# Designing a minibinder for ribosomal protein bL25

Our target is bL25, a protein of the large ribosomal subunit, from a Bacteroidales bacterium. The site spans helices, strands and loops, and mixes hydrophobic patches with charged side chains.

Here is the target sequence: MKSVTIKGATRIVPELSSQRGKALKELRKQDLVPCVLYGGKEVYHLTIPVSELRQIIYTPLVYVVDINIDGKETINTLMKEIQFHPVTDNILHVDFYEINEEKPIQVRIPVVLEGLAEGIRLGGKLNFQSRRLMVKGFYKNIPETINIDISGMLVGDSIHVGDIETEGYSIIEPKEKVVCSINAARTTITADEEDLLDEEEEGEGESEENASAEE

And here is our starting binder, a 68-residue design with three helices: GPFEEFLRELEKAAKKIREKYYKPGKKEEGKLEFKILLQSYGFFNEKVERIFKKLRKLMLEIMDKYFN

Computed backbone of the complex, before any changes:
Amino acid sequence: MKSVTIKGATRIVPELSSQRGKALKELRKQDLVPCVLYGGKEVYHLTIPVSELRQIIYTPLVYVVDINIDGKETINTLMKEIQFHPVTDNILHVDFYEINEEKPIQVRIPVVLEGLAEGIRLGGKLNFQSRRLMVKGFYKNIPETINIDISGMLVGDSIHVGDIETEGYSIIEPKEKVVCSINAARTTITADEEDLLDEEEEGEGESEENASAEE
Amino acid sequence: GPFEEFLRELEKAAKKIREKYYKPGKKEEGKLEFKILLQSYGFFNEKVERIFKKLRKLMLEIMDKYFN
């Protein structure tokens, strides 16, 4: 897994709620983002310049982030969460998790589909349901991406989490979870009736996932 | 930086796919395969994709360059 080094500074979080808004406004004026680093022996509250964060946020790849705190200590981390302002789209907060090589970590890894499925060549449509999968393992064994060759898939085929081969790590999603599938496309027929002939996909719409407050 | 490196690798992938589908009549298959590859590249957060419209634009430019 590739790494990027960025600089952070220790932050003191005001205890009085009346002071927190002012402190946050001052950070934003200086283009600093409050961050938290946890998962190790201590929890660190940091500020990191927006310019440092851009290189790890505005990329589709996952990096090990080596955070140098106050020019002294460097901690290997993974970015766990980003909060954006809903209107201005500014970065509000970033969560980092400390890597310990002696214990497993959990990280969401992108899935990359490779090849042109035979079912798609014949007019089917790709349904890519799980673009990222949560994995668990020692950091040295966790890949940058989960690559799946879909060249042999036909219309009606699906790949489930249980079908994915893993070495040195495990995918902690349900094994029945669909990663991708090739669905039949609607046949084009002349005129208006086709608008009404859709097969209903009542989605077996699973119960909505409560966004777990836990990672 | 890391983003420019990603774009270079994506362009290499586009070239490789175009070579795989070089023959006349195979151009649409190459475009389909590259579109599938592009669907794999989302950001850490879905909102990043909306905010960083530059990625989508650059990916479409690569697709136009190699697949028209």

Every structure we will see is computed, as is every verdict on whether binding rises, falls or holds; nothing is measured. At each step, we make substitutions in the binder and compare the result with the baseline, the best design so far.

## Step 1: F3Y, F6L and L37F

In helix 1, F3 grazes target Y58, and F6 rests on target P60 and L61. In helix 2, L37 brushes target V112 and L113.

Modeling suggests that the binder loses affinity, so the baseline stays. The binder shifts: Y3 and L6 both settle on target Y58, and F37 finds no lasting partner. Giving up the ring against P60 and L61 may be the cost, though the three effects cannot be separated.

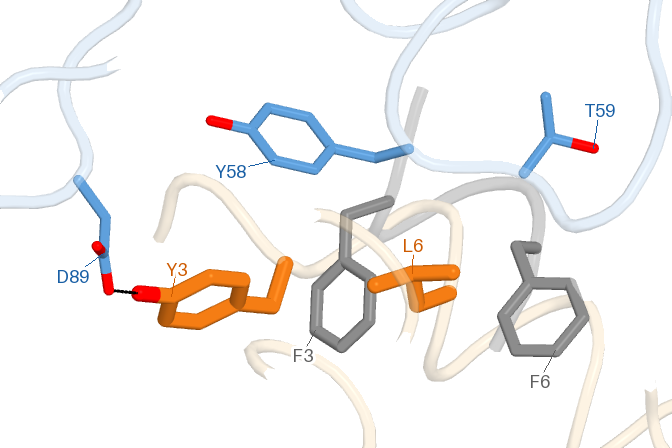
F6L and F3Y near target Y58, T59 and D89, with the old binder laid onto the new pose, old side chains gray, new ones orange and target residues blue. Here and below, any dashes link polar atoms that lie close in one sampled model; the description keeps to bonds found in a majority of the models.

## Step 2: G30A and E49S

G30, in helix 2, has no steady contact with the target, and E49, in helix 3, only skims target R131.

The predicted effect is neutral, and we keep the baseline. The pose moves, but neither new residue engages the target, so both positions seem peripheral.

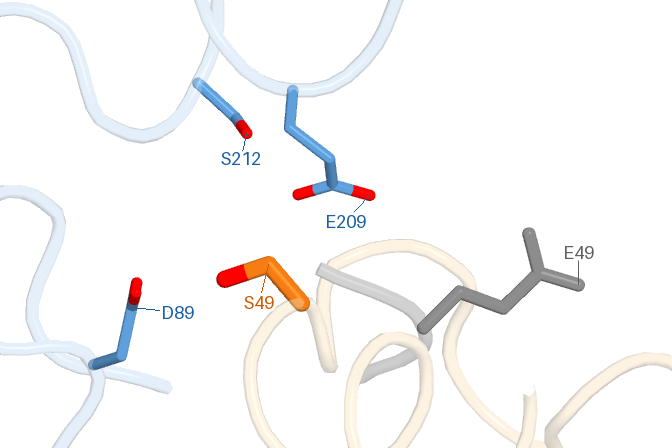
E49S with target D89, E209 and S212, the old binder laid onto the new pose.

## Step 3: K47R and V48P

Both lie in the loop before helix 3. K47 touches target F84, hydrogen-bonds to the H85 backbone and forms a salt bridge with D89. V48 sits against target I57, Y58 and F84.

Swapped into the baseline, the pair boosts predicted binding, and we carry it forward. In a shifted pose, R47 hydrogen-bonds to the backbone of target I57 and lies against I57 and F84, while P48 meets F84 and D89. Arginine's flat, hydrogen-bonding tip may suit this surface, and proline may stiffen the loop.

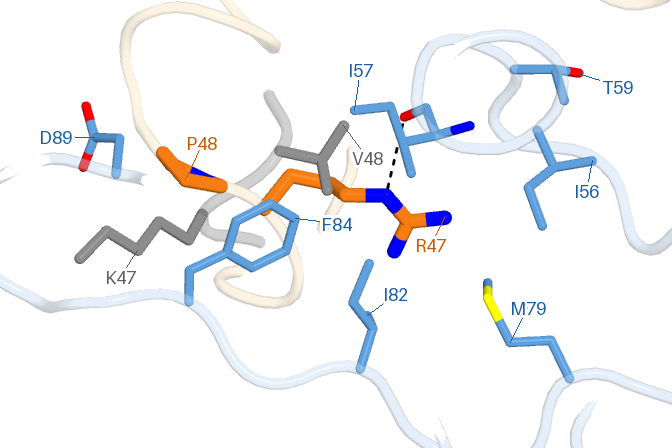
K47R and V48P with target I57, F84 and D89.

## Step 4: E29D and L55I

E29, in helix 2, contacts target L116 and R121, forming a salt bridge with the latter. L55, in helix 3, leans on target P60.

The computed consequence is essentially no difference, so the baseline stands. D29 keeps the salt bridge and the L116 contact, while I55 moves to target Y58. Preserving charge at one position and greasy bulk at the other is probably enough.

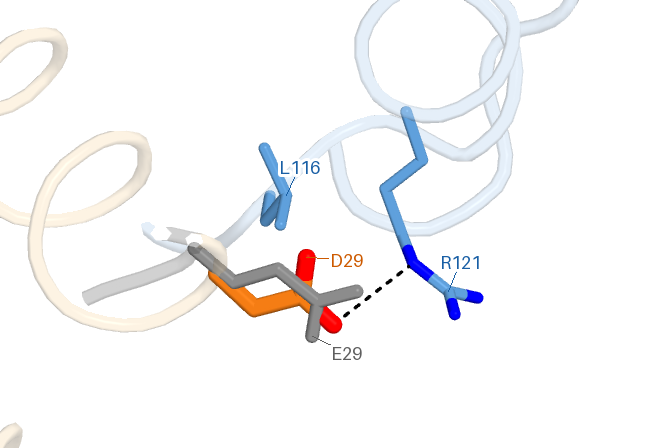
E29D with target L116 and R121.

## Step 5: E28H, K31H and E33L

All three are in helix 2, where only E33 of the three holds a target contact, against G115 and L116.

Predicted binding comes out far weaker than the baseline's, and we drop the set. L33 keeps the same neighbors and the histidines stay clear of the target. Binder S40 loses a hydrogen bond to the backbone of target V111, but the contacts hardly explain so large a fall.

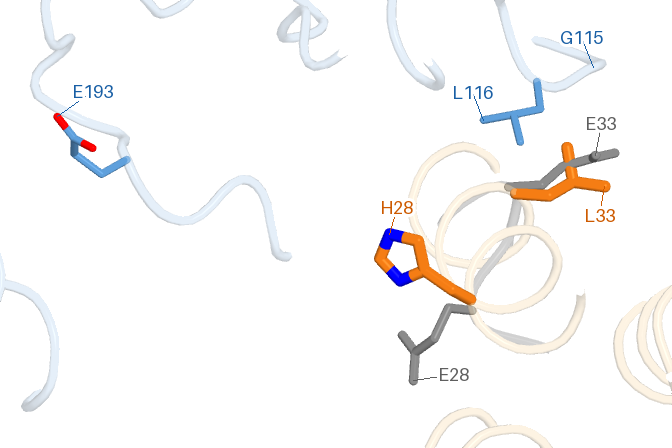
E33L and E28H with target G115, L116 and E193.

## Step 6: A13K, F52A and R56K

A13 is in helix 1, away from the target. In helix 3, F52 no longer has a steady partner, and R56 touches L197 in the target's acidic tail.

In the model, binding improves, and this becomes the baseline. K13 and A52 make no lasting contact, while K56 reaches target L197 and A213. The pose shifts, so the benefit may be indirect; the contacts give no clear reason.

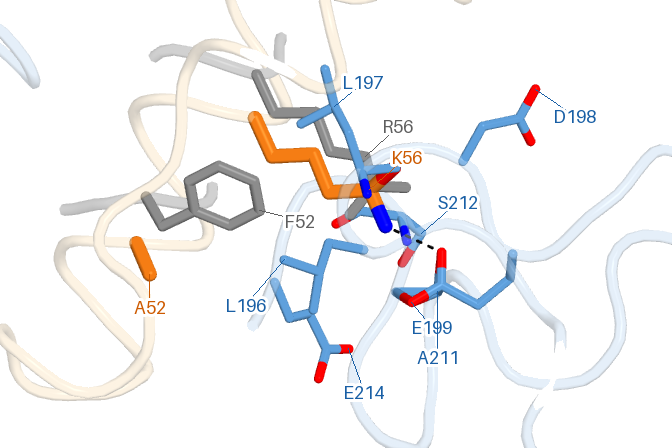
R56K and F52A with target L196, L197 and D198.

## Step 7: F6L and I36F

F6 still covers target P60 and L61. I36, in helix 2, nestles against target I120 and L126.

The prediction is a loss of affinity, so neither is kept. L6 holds P60 but lets go of L61, while F36 adds target L116 as the binder moves. Leucine may cover its patch less well, or phenylalanine may crowd its own. Touching more residues need not mean fitting better.

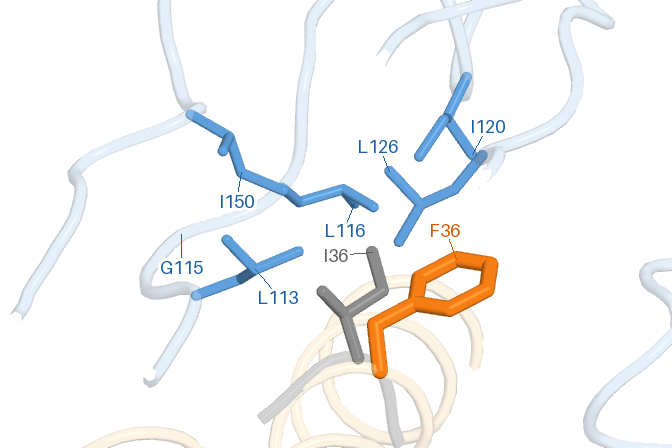
I36F with target L116, I120 and L126.

## Step 8: N45G and I51E

N45 is a loop residue with no steady target partner. I51, in helix 3, lies against target Y58 and F84.

The computed effect is favorable, and we adopt both. E51 stays on Y58 and forms a salt bridge with target R54, although binder K54 now sits near that same positive charge. The new charge pair is a plausible reason, but G45, which contacts nothing, could also help the loop turn.

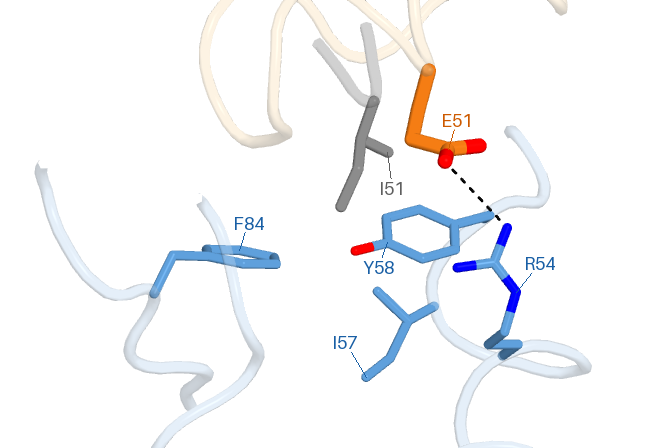
I51E with target R54, Y58 and F84.

## Step 9: L37Y, R47K and E51V

L37 lightly touches target V112, L113 and E114. R47 bonds to the target I57 backbone and lies along I57, Y58 and F84. E51 pairs with target R54 and touches Y58.

Together, these impair predicted binding, and the baseline holds. Y37 gains packing on V112 and E114, but K47 retains only I57, and V51 cannot form the salt bridge. Those losses probably outweigh the gain, consistent with steps 3 and 8.

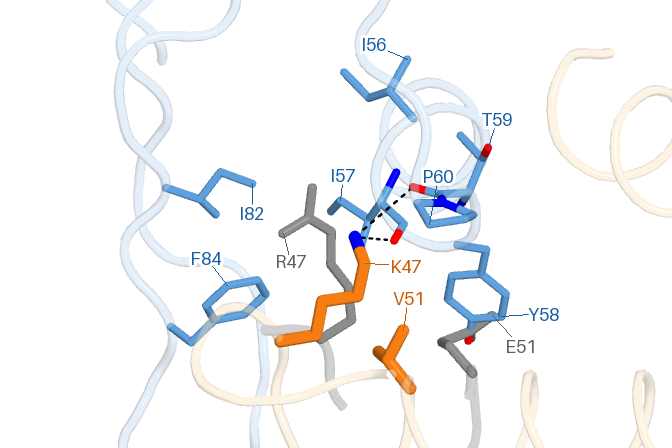
R47K and E51V with target I57, Y58 and F84.

## Step 10: S40D and E51Y

S40, in helix 2, touches target V112 and hydrogen-bonds to the L113 backbone. E51 has its salt bridge to target R54.

The predicted result is a large loss, and we discard the pair. The complex cannot be placed with confidence, so we cannot read new contacts. Aspartate may be a poor replacement for a hydroxyl beside backbone and hydrophobic groups, and tyrosine lacks the charge to pair with R54.

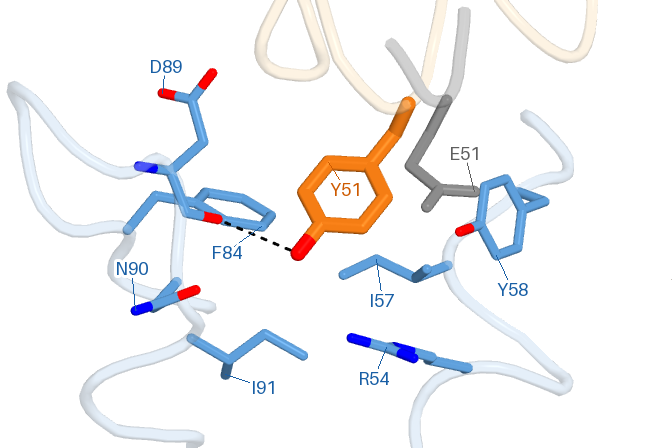
E51Y with target R54, Y58 and F84.

## Step 11: Y41L and L55W

Y41, just after helix 2, spans target P60 and V112. L55 also rests on P60.

Modeled binding comes out much weaker, leaving the baseline in place. In the altered pose, L41 only grazes its partners and W55 has no steady one. Leucine may be too short to replace tyrosine, and tryptophan too bulky where isoleucine was tolerated.

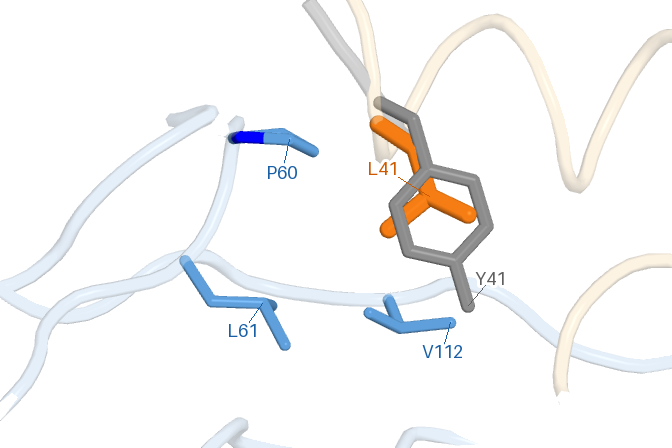
Y41L with target P60, L61 and V112.

## Step 12: Q39H and P48N

Q39, in helix 2, hydrogen-bonds through its backbone to target R131. P48 sits on target F84 and D89.

Here predicted binding suffers badly, and we keep neither. H39 retains its bond, adds another to R131 and touches target F128. But N48 disengages, and binder E46 loses a salt bridge to target R132. The loop, deprived of proline, is the likelier culprit.

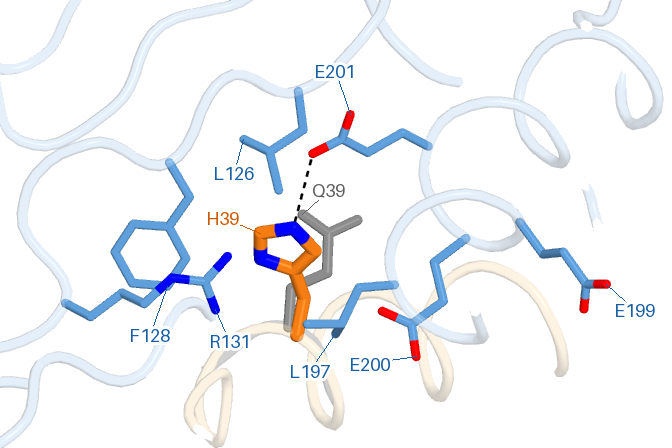
Q39H with target F128 and R131.

## Step 13: F6M and P48E

We start again from F6 on target P60 and L61, and P48 on target F84 and D89.

Modeling indicates a steep loss of affinity, so the baseline remains. M6 preserves both contacts, whereas E48 has no steady partner and the pose shifts. A second polar residue leaving this patch suggests that position 48 prefers a compact, nonpolar one; repulsion from D89 may add to the cost.

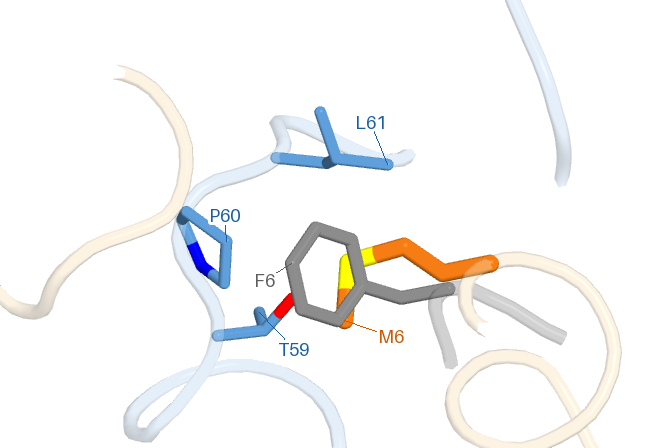
F6M with target P60 and L61.

## Step 14: E33L and I36R

In helix 2, E33 lies on target G115 and L116, and I36 on target I120.

The predicted effect is strongly unfavorable, and we set both aside. L33 keeps its neighbors, but R36 moves to target L113, and binder L32 also loses I120. A charge in this hydrophobic patch is probably costly. However, E33L also featured in the large drop at step 5, so it may share the blame.

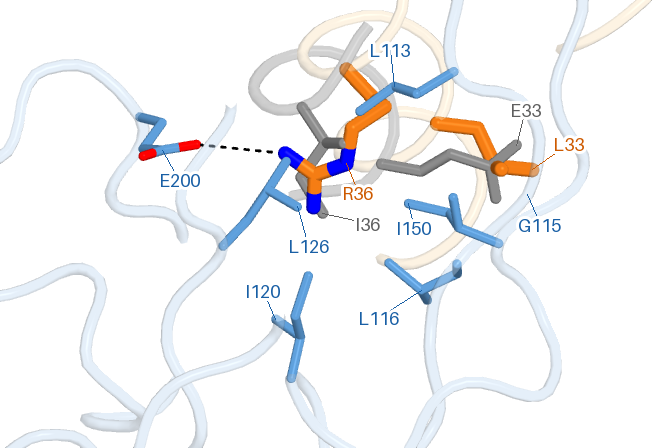
I36R and E33L with target L113, G115, L116 and I120.

## Step 15: Q39E, G42L and F43Q

Q39 has its backbone bond to target R131. In the following loop, G42 skims target P60 and R132, and F43 covers target Y58, T59 and P60.

These substitutions leave predicted binding about where it was, so the baseline is unchanged. E39 adds a salt bridge to R131, which L42 just brushes. Q43 keeps P60 and hydrogen-bonds to the T59 backbone. The new polar contacts may offset the lost aromatic packing.

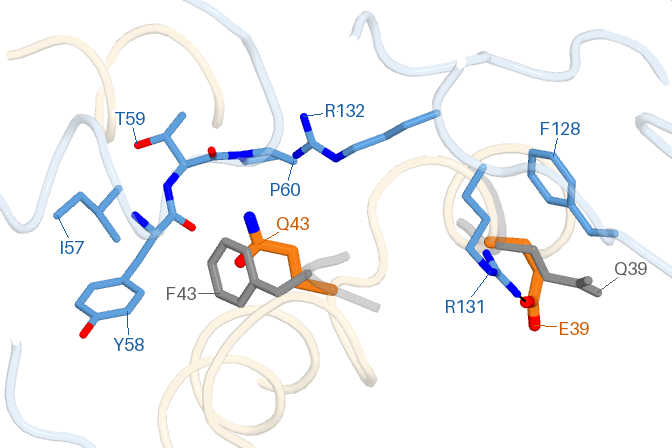
Q39E and F43Q with target T59, P60 and R131.

## The final design

The best design comes from step 8 and carries A13K, N45G, K47R, V48P, I51E, F52A and R56K. Its interface is modeled with confidence, and it is predicted to bind far better than the start.

Its sequence is: GPFEEFLRELEKKAKKIREKYYKPGKKEEGKLEFKILLQSYGFFGERPEREAKKLKKLMLEIMDKYFN

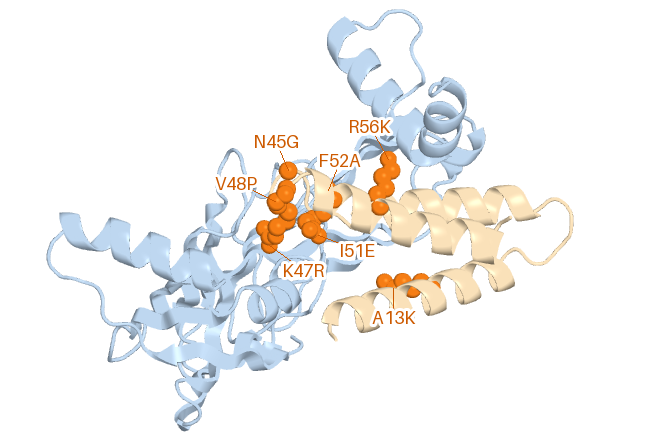
The final complex, with the target pale blue, the binder pale orange and side chains that differ from the start as orange spheres.

## What this target wants

Every step combines substitutions, so each preference is an inference. Around target P60, the predictions favor aromatic rings at binder positions 6 and 41 and a medium aliphatic residue at 55. At target I57, Y58 and F84, they favor arginine at 47 and proline at 48, with glutamate at 51 reaching R54.

Along binder helix 2, they favor isoleucine at 36 against target I120, serine at 40 against the L113 backbone, and glutamate retained at 33. Either acid at 29 can pair with target R121. Positions 39, 42 and 43 appear more forgiving, at least when changed together.

The predictions argue against charge or extra bulk at 36, aspartate at 40, polar residues at 48, leucine at 33, aromatics at 37, tryptophan at 55, and giving up the acid at 51.